# Mutating a nanobody against a phage protein

The target is a phage protein from Pseudomonadota: MSIVRKGVVVTGEYSGWKIVVVGDHDGDTGGYYLYLKKSDTEGFDYWFEHEAELQAQLFDFEVEWIAY

The starting nanobody, numbered sequentially rather than by an antibody scheme: EVQLVESGGGLVQAGGSLRLFCAASGFTFRDYNMAWLRQAPGKRREWVAYIFSRGNTNYADSVRDRFTISRDNAKNTVSLQMNSLKPEDTAIYFCAAISHGGLYTMEDVDSYPHWGQGTQVTVSS

Co-folded model of the target and the binder:
């Protein structure tokens, strides 16, 4: 599994939080993980079976994407 | 019923190593984030290490680079490799579990709905 995208949320309630997308197609769970990080130890972890669900969730955030 | 059973504790000299194990049952293991907590004599329970369902990890600063958390989803186990042990690592160590897919607050020991009875680690000087 590998990091697909990284960024920072730039507007709204979660402005300044880090966002990380990870694909897990070769892992135990499959699908995609989305991490919305307030800090190194606090945030939200989401999982989506399909990319369409992930993209729908990503539309809720305005993100400045920075790295793979 | 969720069950977490820790093992591998014991007495060890400072500078030594120990490996703790946690056997999990009663839930779909791969859907849970897992952690190790500890409680030293006369102290509050504190977070030690965290492993997400996908396998990424984080550690308390006091154990970073000395302890390694790992999981085996085929065997439903979590382990904690503890190296370079110090007397201040003396504590009861608890395995803890929380379902993924929401808020995580690693350092908030009260946020974990499930944890075992613990295993004693004693580090002599």
């Amino acid at each position: 599994m590998s990091i697909v995208r990284k960024g920072v949320v730039v507007t709204g309630e979660y402005s300044g939080w880090k966002i990380v997308v990870v694909g897990d197609h070769d892992g135990d769970t499959g699908g995609y993980y989305l991490y919305l990080k307030k800090s190194d130890t606090e945030g939200f972890d989401y999982w989506f079976e399909h990319e369409a669900e992930l993209q729908a969730q990503l539309f809720d955030f305005e993100v400045e994407w920075i790295a793979y | 019923e969720v069950q977490l059973v820790e093992s591998g504790g014991g007495l060890v000299q400072a500078g030594g190593s120990l490996r703790l194990f946690c056997a999990a049952s009663g839930f779909t293991f791969r859907d849970y984030n897992m952690a190790w907590l500890r409680q030293a004599p006369g102290k509050r329970r504190e977070w030690v290490a965290y492993i997400f369902s996908r396998g990424n990890t984080n550690y308390a600063d006091s154990v970073r680079d000395r302890f390694t958390i790992s999981r085996d989803n085929a065997k439903n186990t979590v382990s904690l490799q503890m190296n370079s042990l110090k007397p201040e690592d003396t504590a009861i160590y608890f395995c803890a579990a929380i379902s993924h897919g929401g808020l995580y607050t690693m350092e908030d020991v009260d946020s974990y709905p499930h944890w075992g009875q613990g295993t004693q680690v004693t580090v002599s000087s």

All structures and binding effects here are computed, and would need experiments to confirm them.

## Gly101Arg

The way I see it, Gly101Arg is a predicted loss for binding. In the starting design, our first incumbent, Gly101 in the binder's CDR3 loop hydrogen-bonds through its backbone to target Asp45. The mutant has no reliable modelled pose, so crowding by arginine is only a guess.

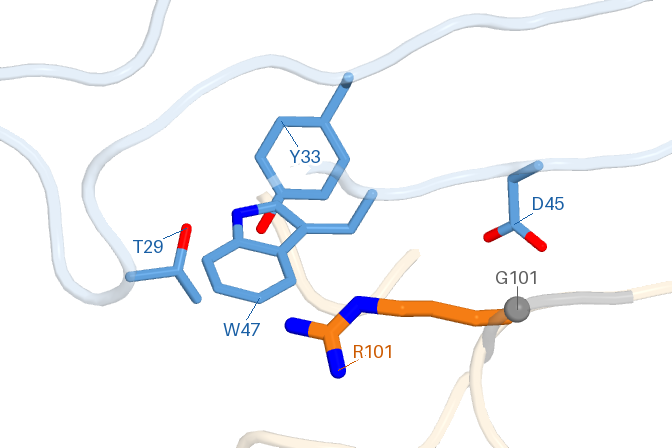
Gly101Arg near target Tyr33, Asp45 and Trp47, with the old side chain gray, the new one orange and target residues blue. These views use one predicted model apiece and draw its polar contacts as dashes; the text counts only contacts that most of the models share.

## Phe52Ile + Gly101Met

Our model suggests that Phe52Ile + Gly101Met severely hinders recognition of the target. The incumbent's Phe52, in CDR2, rests against target Tyr35 and Asp45, so both mutations alter partners of Asp45. The mutant cannot be placed with confidence, and the blame cannot be divided.

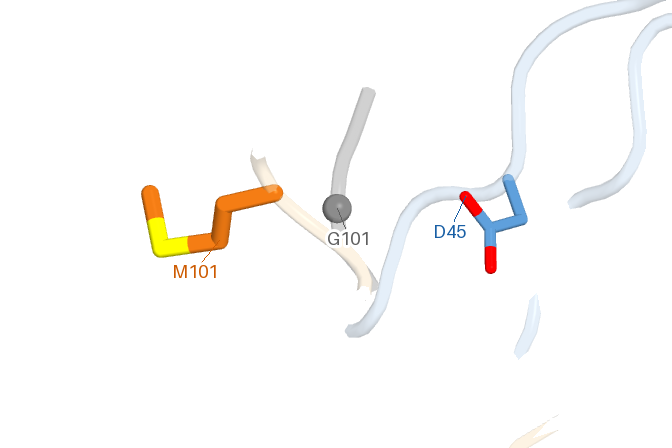
Gly101Met beside target Asp45, with the mutant laid onto the earlier design's pose.

## His100Arg

The His100Arg mutant's predicted affinity rises above the incumbent's. Histidine at this CDR3 position lies against target Trp47. Arginine keeps that contact and adds a hydrogen bond to target Tyr33, plausibly because its long side chain and polar tip can serve both aromatic residues at once. This mutant becomes the incumbent.

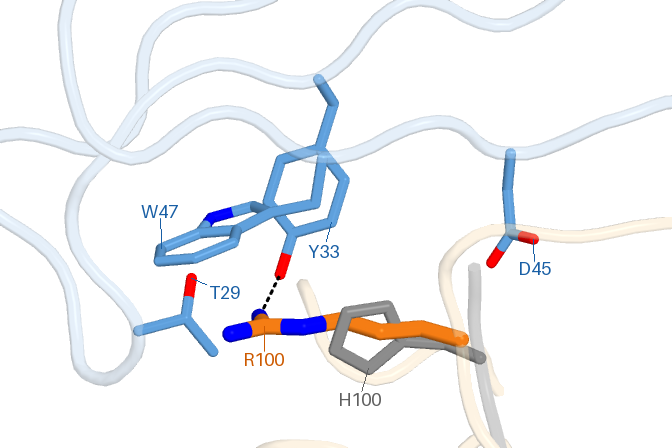
His100Arg with target Thr29, Tyr33, Asp45 and Trp47.

## Arg100Pro + Leu103Ala

The computed affinity conferred by Arg100Pro + Leu103Ala trails that of the incumbent. Proline gives up target Tyr33 and Trp47 and only grazes Asp45, while Ala103, also in CDR3, still meets target Phe44. Binder Ser53 and Gly102 each lose a hydrogen bond too. Proline may distort the loop, though its effect is not isolated.

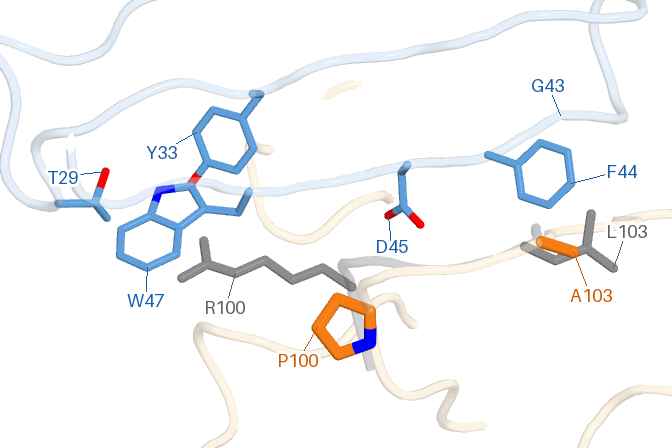
Arg100Pro + Leu103Ala with target Tyr33, Phe44, Asp45 and Trp47.

## Arg54Met + Ile98Leu

If the binder takes on Arg54Met + Ile98Leu, its engagement with the target is expected to be enhanced. In CDR2, Arg54 touches target Val22 and Tyr33 and hydrogen-bonds to Tyr35. Methionine trades that bond for packing across Met1, Val22, Tyr33 and Tyr35, a largely nonpolar patch that may prefer an uncharged partner.

Binder position 98, in CDR3, has no lasting target contact before or after, but an indirect contribution remains possible. Both mutations carry forward.

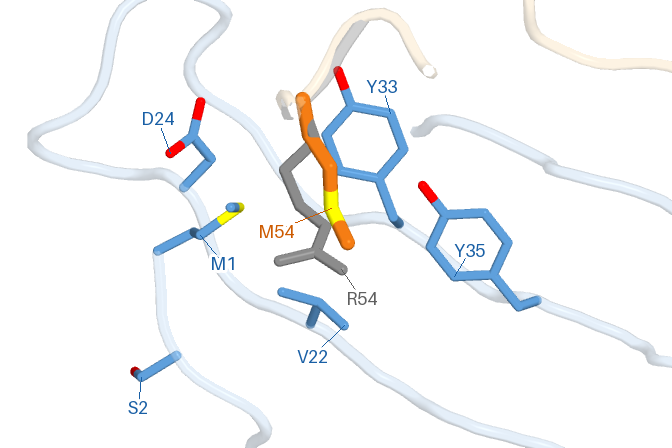
Arg54Met among target Met1, Val22, Tyr33 and Tyr35.

## Ser53Thr + Gly101Pro

What Ser53Thr + Gly101Pro does, basically, is sharply reduce predicted binding. In CDR2, Thr53 loses serine's hydrogen bond to target Tyr33. Pro101 touches target Tyr46 but drops glycine's backbone bonds to Asp45, as might be expected of a residue with no amide hydrogen. Binder Arg100 also lets go of Tyr33, and Gly102 loses one bond to Asp45.

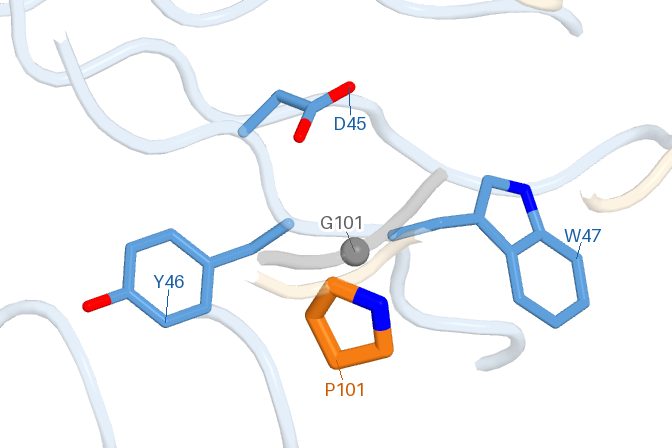
Gly101Pro beside target Asp45, Tyr46 and Trp47.

## Gly101Met

As I read the prediction, Gly101Met alone is a loss for binding. Methionine keeps the backbone bonds to target Asp45 and adds packing against Tyr46 and Trp47. Elsewhere, binder Arg30 gains contact with target Thr29, while Arg100 stops packing against target Tyr33. The contacts do not clearly explain the loss; perhaps fitting in a side chain strains the loop.

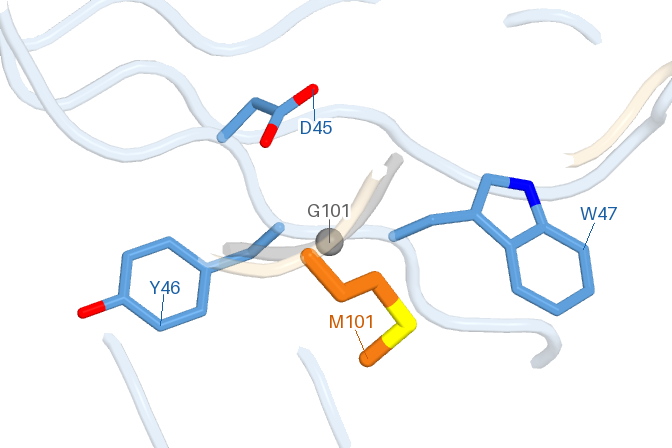
Gly101Met with target Asp45, Tyr46 and Trp47.

## Gly101Phe

Our model suggests that Gly101Phe greatly hinders recognition of the target. The ring also reaches target Tyr46 and Trp47 with the backbone bonds intact. However, binder Ser53, Asn56 and Asn73 lose their hydrogen bonds to target Tyr33, Tyr35 and Asp28, respectively. Bulk here seems to buy local contact at the expense of the wider fit.

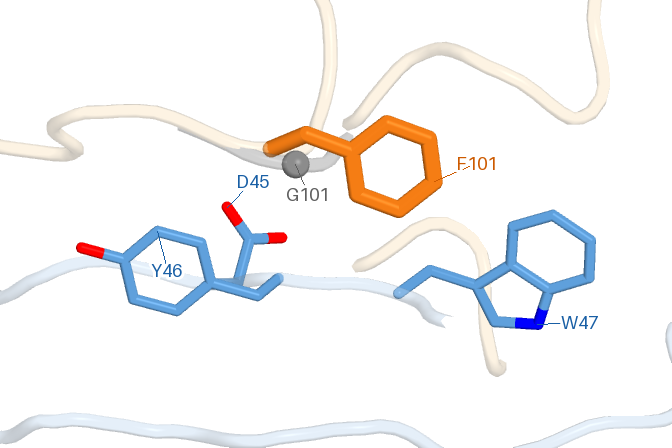
Gly101Phe next to target Asp45, Tyr46 and Trp47.

## Phe52His

The Phe52His mutant's modelled affinity sinks far below the incumbent's. Histidine stays against target Tyr35 but loses Asp45. The hydrogen bond from binder Asn56 to Tyr35 also goes, as does Arg100's packing against target Tyr33. A smaller, more polar ring apparently cannot fill phenylalanine's place.

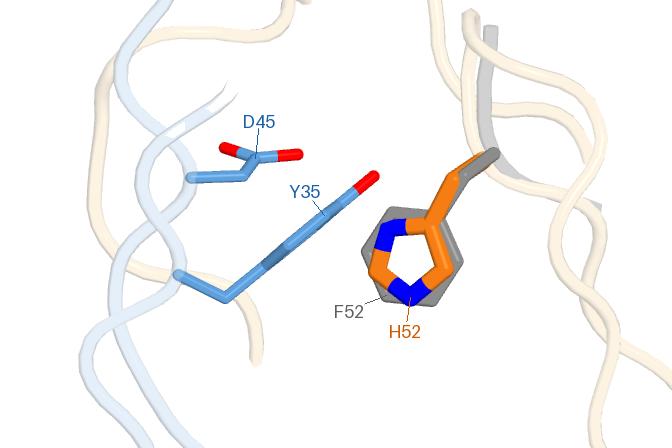
Phe52His with target Tyr35 and Asp45.

## Phe52Glu + Gly55Pro

The predicted affinity with Phe52Glu + Gly55Pro trails the incumbent's by a wide margin. No dependable pose emerges, so any explanation is tentative. Glutamate would put a negative charge where the ring meets target Asp45, itself negative. Binder Gly55 has no stable target contact, but proline there could reshape CDR2.

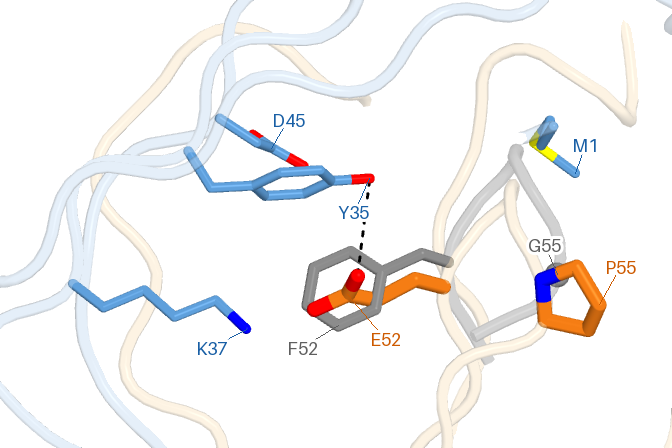
Phe52Glu + Gly55Pro with target Met1, Tyr35, Lys37 and Asp45.

## Arg30Ser + Tyr104Ile

If the binder takes on Arg30Ser + Tyr104Ile, its engagement is expected to be badly impaired. Arg30, in CDR1, only brushes target Asp28 and Thr29. Tyr104, in CDR3, lies along the target from Thr41 to Asp45 and pairs backbones with Gly43. That makes the tyrosine the likelier source of the loss, although the mutant's pose is too uncertain to inspect.

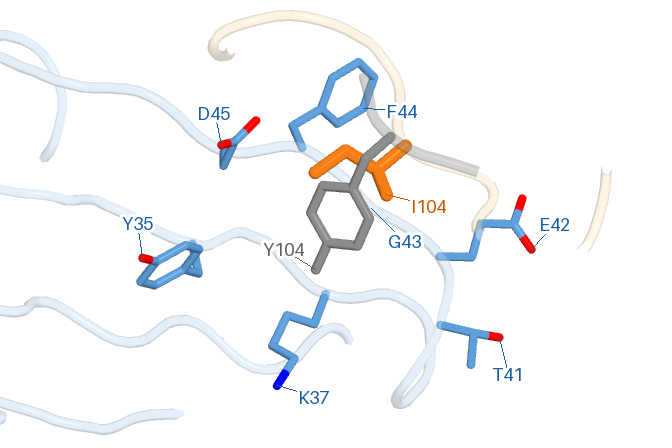
Tyr104Ile alongside target Thr41 through Asp45.

## Leu98Gln + Tyr104Ile

What Leu98Gln + Tyr104Ile does is cut computed binding steeply. Binder position 98 still makes no steady contact. Ile104 keeps the backbone bond to target Gly43 and the packing from Gly43 to Asp45, but no longer reaches Thr41 or Glu42. Both mutants carrying Tyr104Ile fare badly, which suggests that the ring's reach matters, though neither tests it alone.

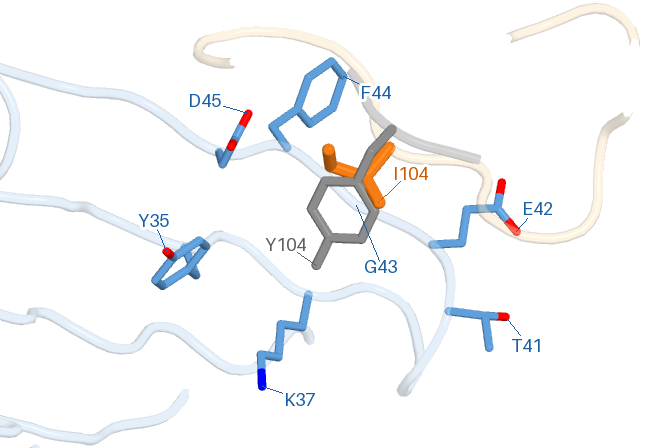
Tyr104Ile with target Tyr35, Lys37 and Thr41 through Asp45.

## Arg100His

The way I see it, the reversion Arg100His is a loss for predicted binding. This time histidine both hydrogen-bonds to and rests against target Tyr33, but it misses Trp47. In both backgrounds, then, histidine engages only one of these rings, supporting the idea that arginine's advantage is spanning the pair.

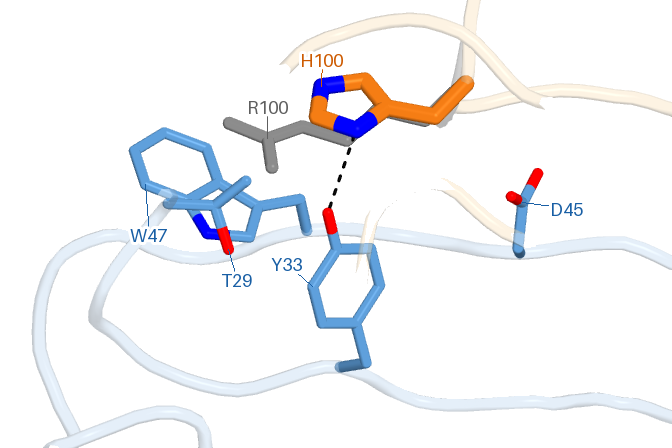
Arg100His near target Thr29, Tyr33, Asp45 and Trp47.

## Leu103Tyr + Thr105Ser

Our model suggests that Leu103Tyr + Thr105Ser enhances recognition of the target. Tyr103 retains leucine's contact with target Phe44 and adds packing and a hydrogen bond with Glu42. Nearby in CDR3, Ser105 only skims target Thr41 and Glu42, where threonine sat against Glu42.

Tyrosine's ring and hydroxyl seem well matched to an aromatic neighbor beside an acidic one, but the gain belongs to the pair. Both mutations join the incumbent.

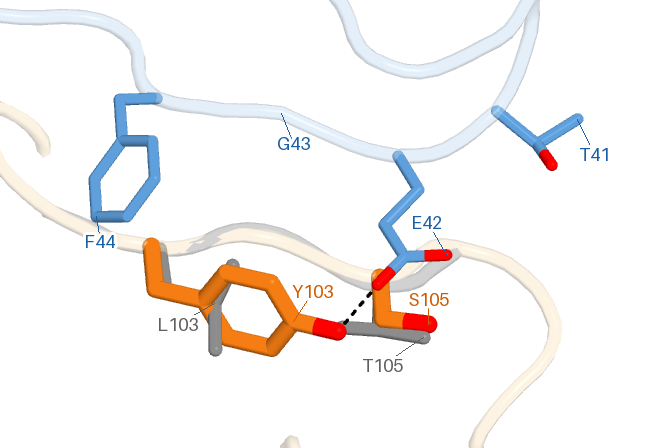
Leu103Tyr + Thr105Ser with target Thr41, Glu42, Gly43 and Phe44.

## Asp31Asn

The Asp31Asn mutant's predicted affinity stays roughly level with the incumbent's. Neither residue at this CDR1 position holds a contact with the target, which may be why removing the charge matters little. The mutation is not kept.

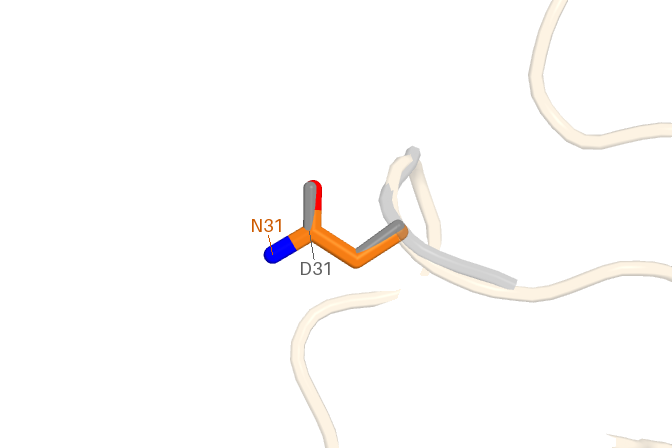
Asp31Asn, with no target residue close enough to draw.

## Ser99Arg

The computed affinity conferred by Ser99Arg about equals that of the incumbent. Despite sitting beside Arg100 in CDR3, neither serine nor arginine engages the target steadily. Extra positive charge alone appears to offer little, and Ser99 stays.

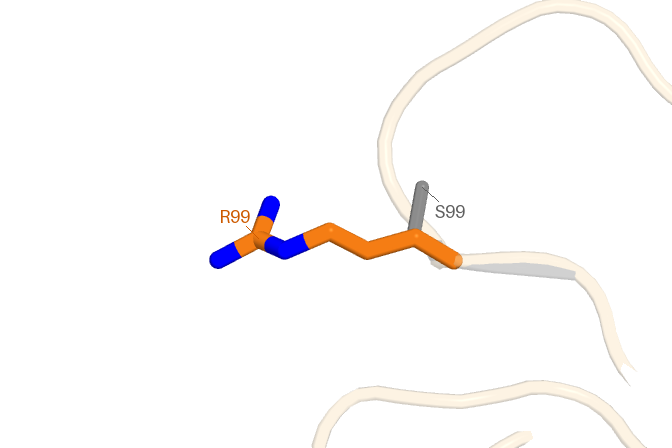
Ser99Arg, with no target residue near enough to show.

## Arg30His + Ser53His

With Arg30His + Ser53His, the binder's engagement with the target is expected to be impaired. Binder position 30 remains marginal, just brushing target Thr29. His53 leans on target Tyr33 instead of hydrogen-bonding to it. As with threonine earlier, losing serine's bond accompanies a decline, though again a second mutation is present.

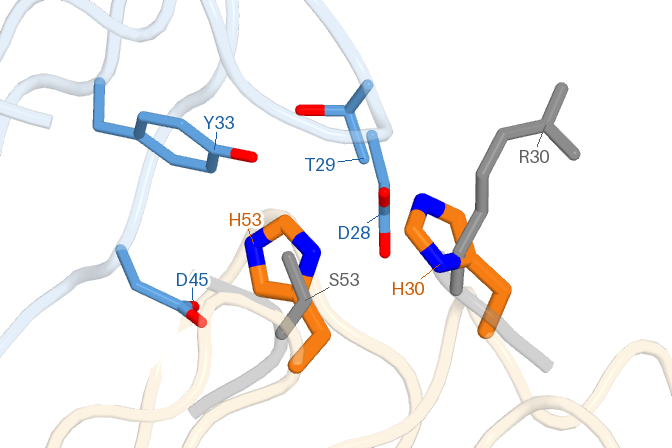
Arg30His + Ser53His with target Asp28, Thr29, Tyr33 and Asp45.

## Arg30Ser + Gly102Lys

What Arg30Ser + Gly102Lys does, basically, is leave predicted binding about as it was. Ser30 grazes target Thr29. In CDR3, Lys102 loses glycine's backbone bonds to target Asp45 and makes only glancing contacts. Meanwhile, binder Tyr103 gains packing with target Trp17 and Gly43, and Ser105 with Glu42, which may compensate. The incumbent stands.

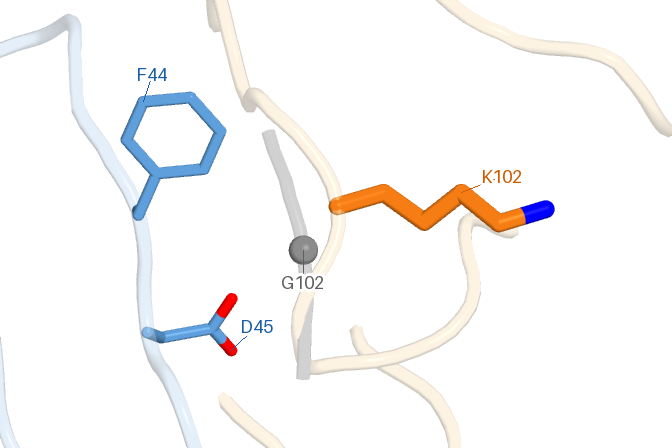
Gly102Lys beside target Phe44 and Asp45.

## What this target wants from a binder

The best design carries Arg54Met + Ile98Leu + His100Arg + Leu103Tyr + Thr105Ser. It has a confidently modelled interface and is predicted to bind far better than the start.

Its sequence: EVQLVESGGGLVQAGGSLRLFCAASGFTFRDYNMAWLRQAPGKRREWVAYIFSMGNTNYADSVRDRFTISRDNAKNTVSLQMNSLKPEDTAIYFCAALSRGGYYSMEDVDSYPHWGQGTQVTVSS

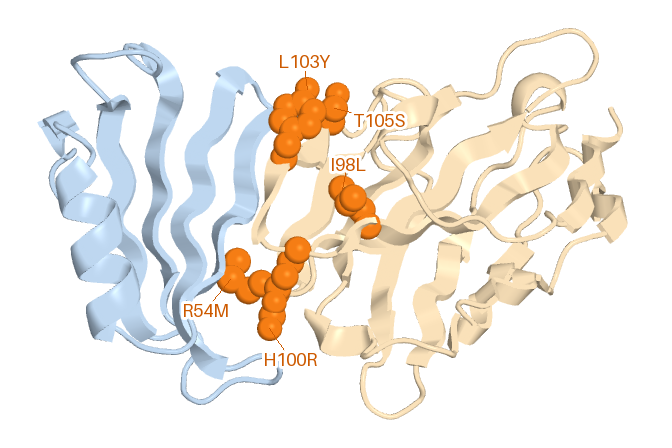
The final complex, with the target pale blue, the binder pale orange and side chains that differ from the start as orange spheres.

The predictions favor a CDR3 whose backbone runs along the target from Thr41 to Asp45. Binder Gly101 and Gly102 bond to Asp45, Tyr104 to Gly43, and Met106 to Thr41. Position 101 is best left as glycine, since every mutant that replaces it does worse, even with added contacts. Position 102 looks more forgiving, at least alongside Arg30Ser.

Among CDR3 side chains, the model prefers those that reach several neighbors: arginine at 100 to span target Tyr33 and Trp47, tyrosine at 103 (tested with Ser105) for Glu42 and Phe44, and tyrosine at 104 to cover Thr41 through Asp45.

In CDR2, it favors phenylalanine at 52 against target Tyr35 and Asp45, a small hydrogen-bonding serine at 53 for Tyr33, and methionine at 54 (tested with Leu98) on the nonpolar patch around Val22.

The predictions argue against giving up the binder's Phe52 or Tyr104, putting proline into these contact loops, or adding bulk that disrupts hydrogen bonds elsewhere. Changing charge at binder positions 31 and 99, which lack steady target contact, brings no expected gain.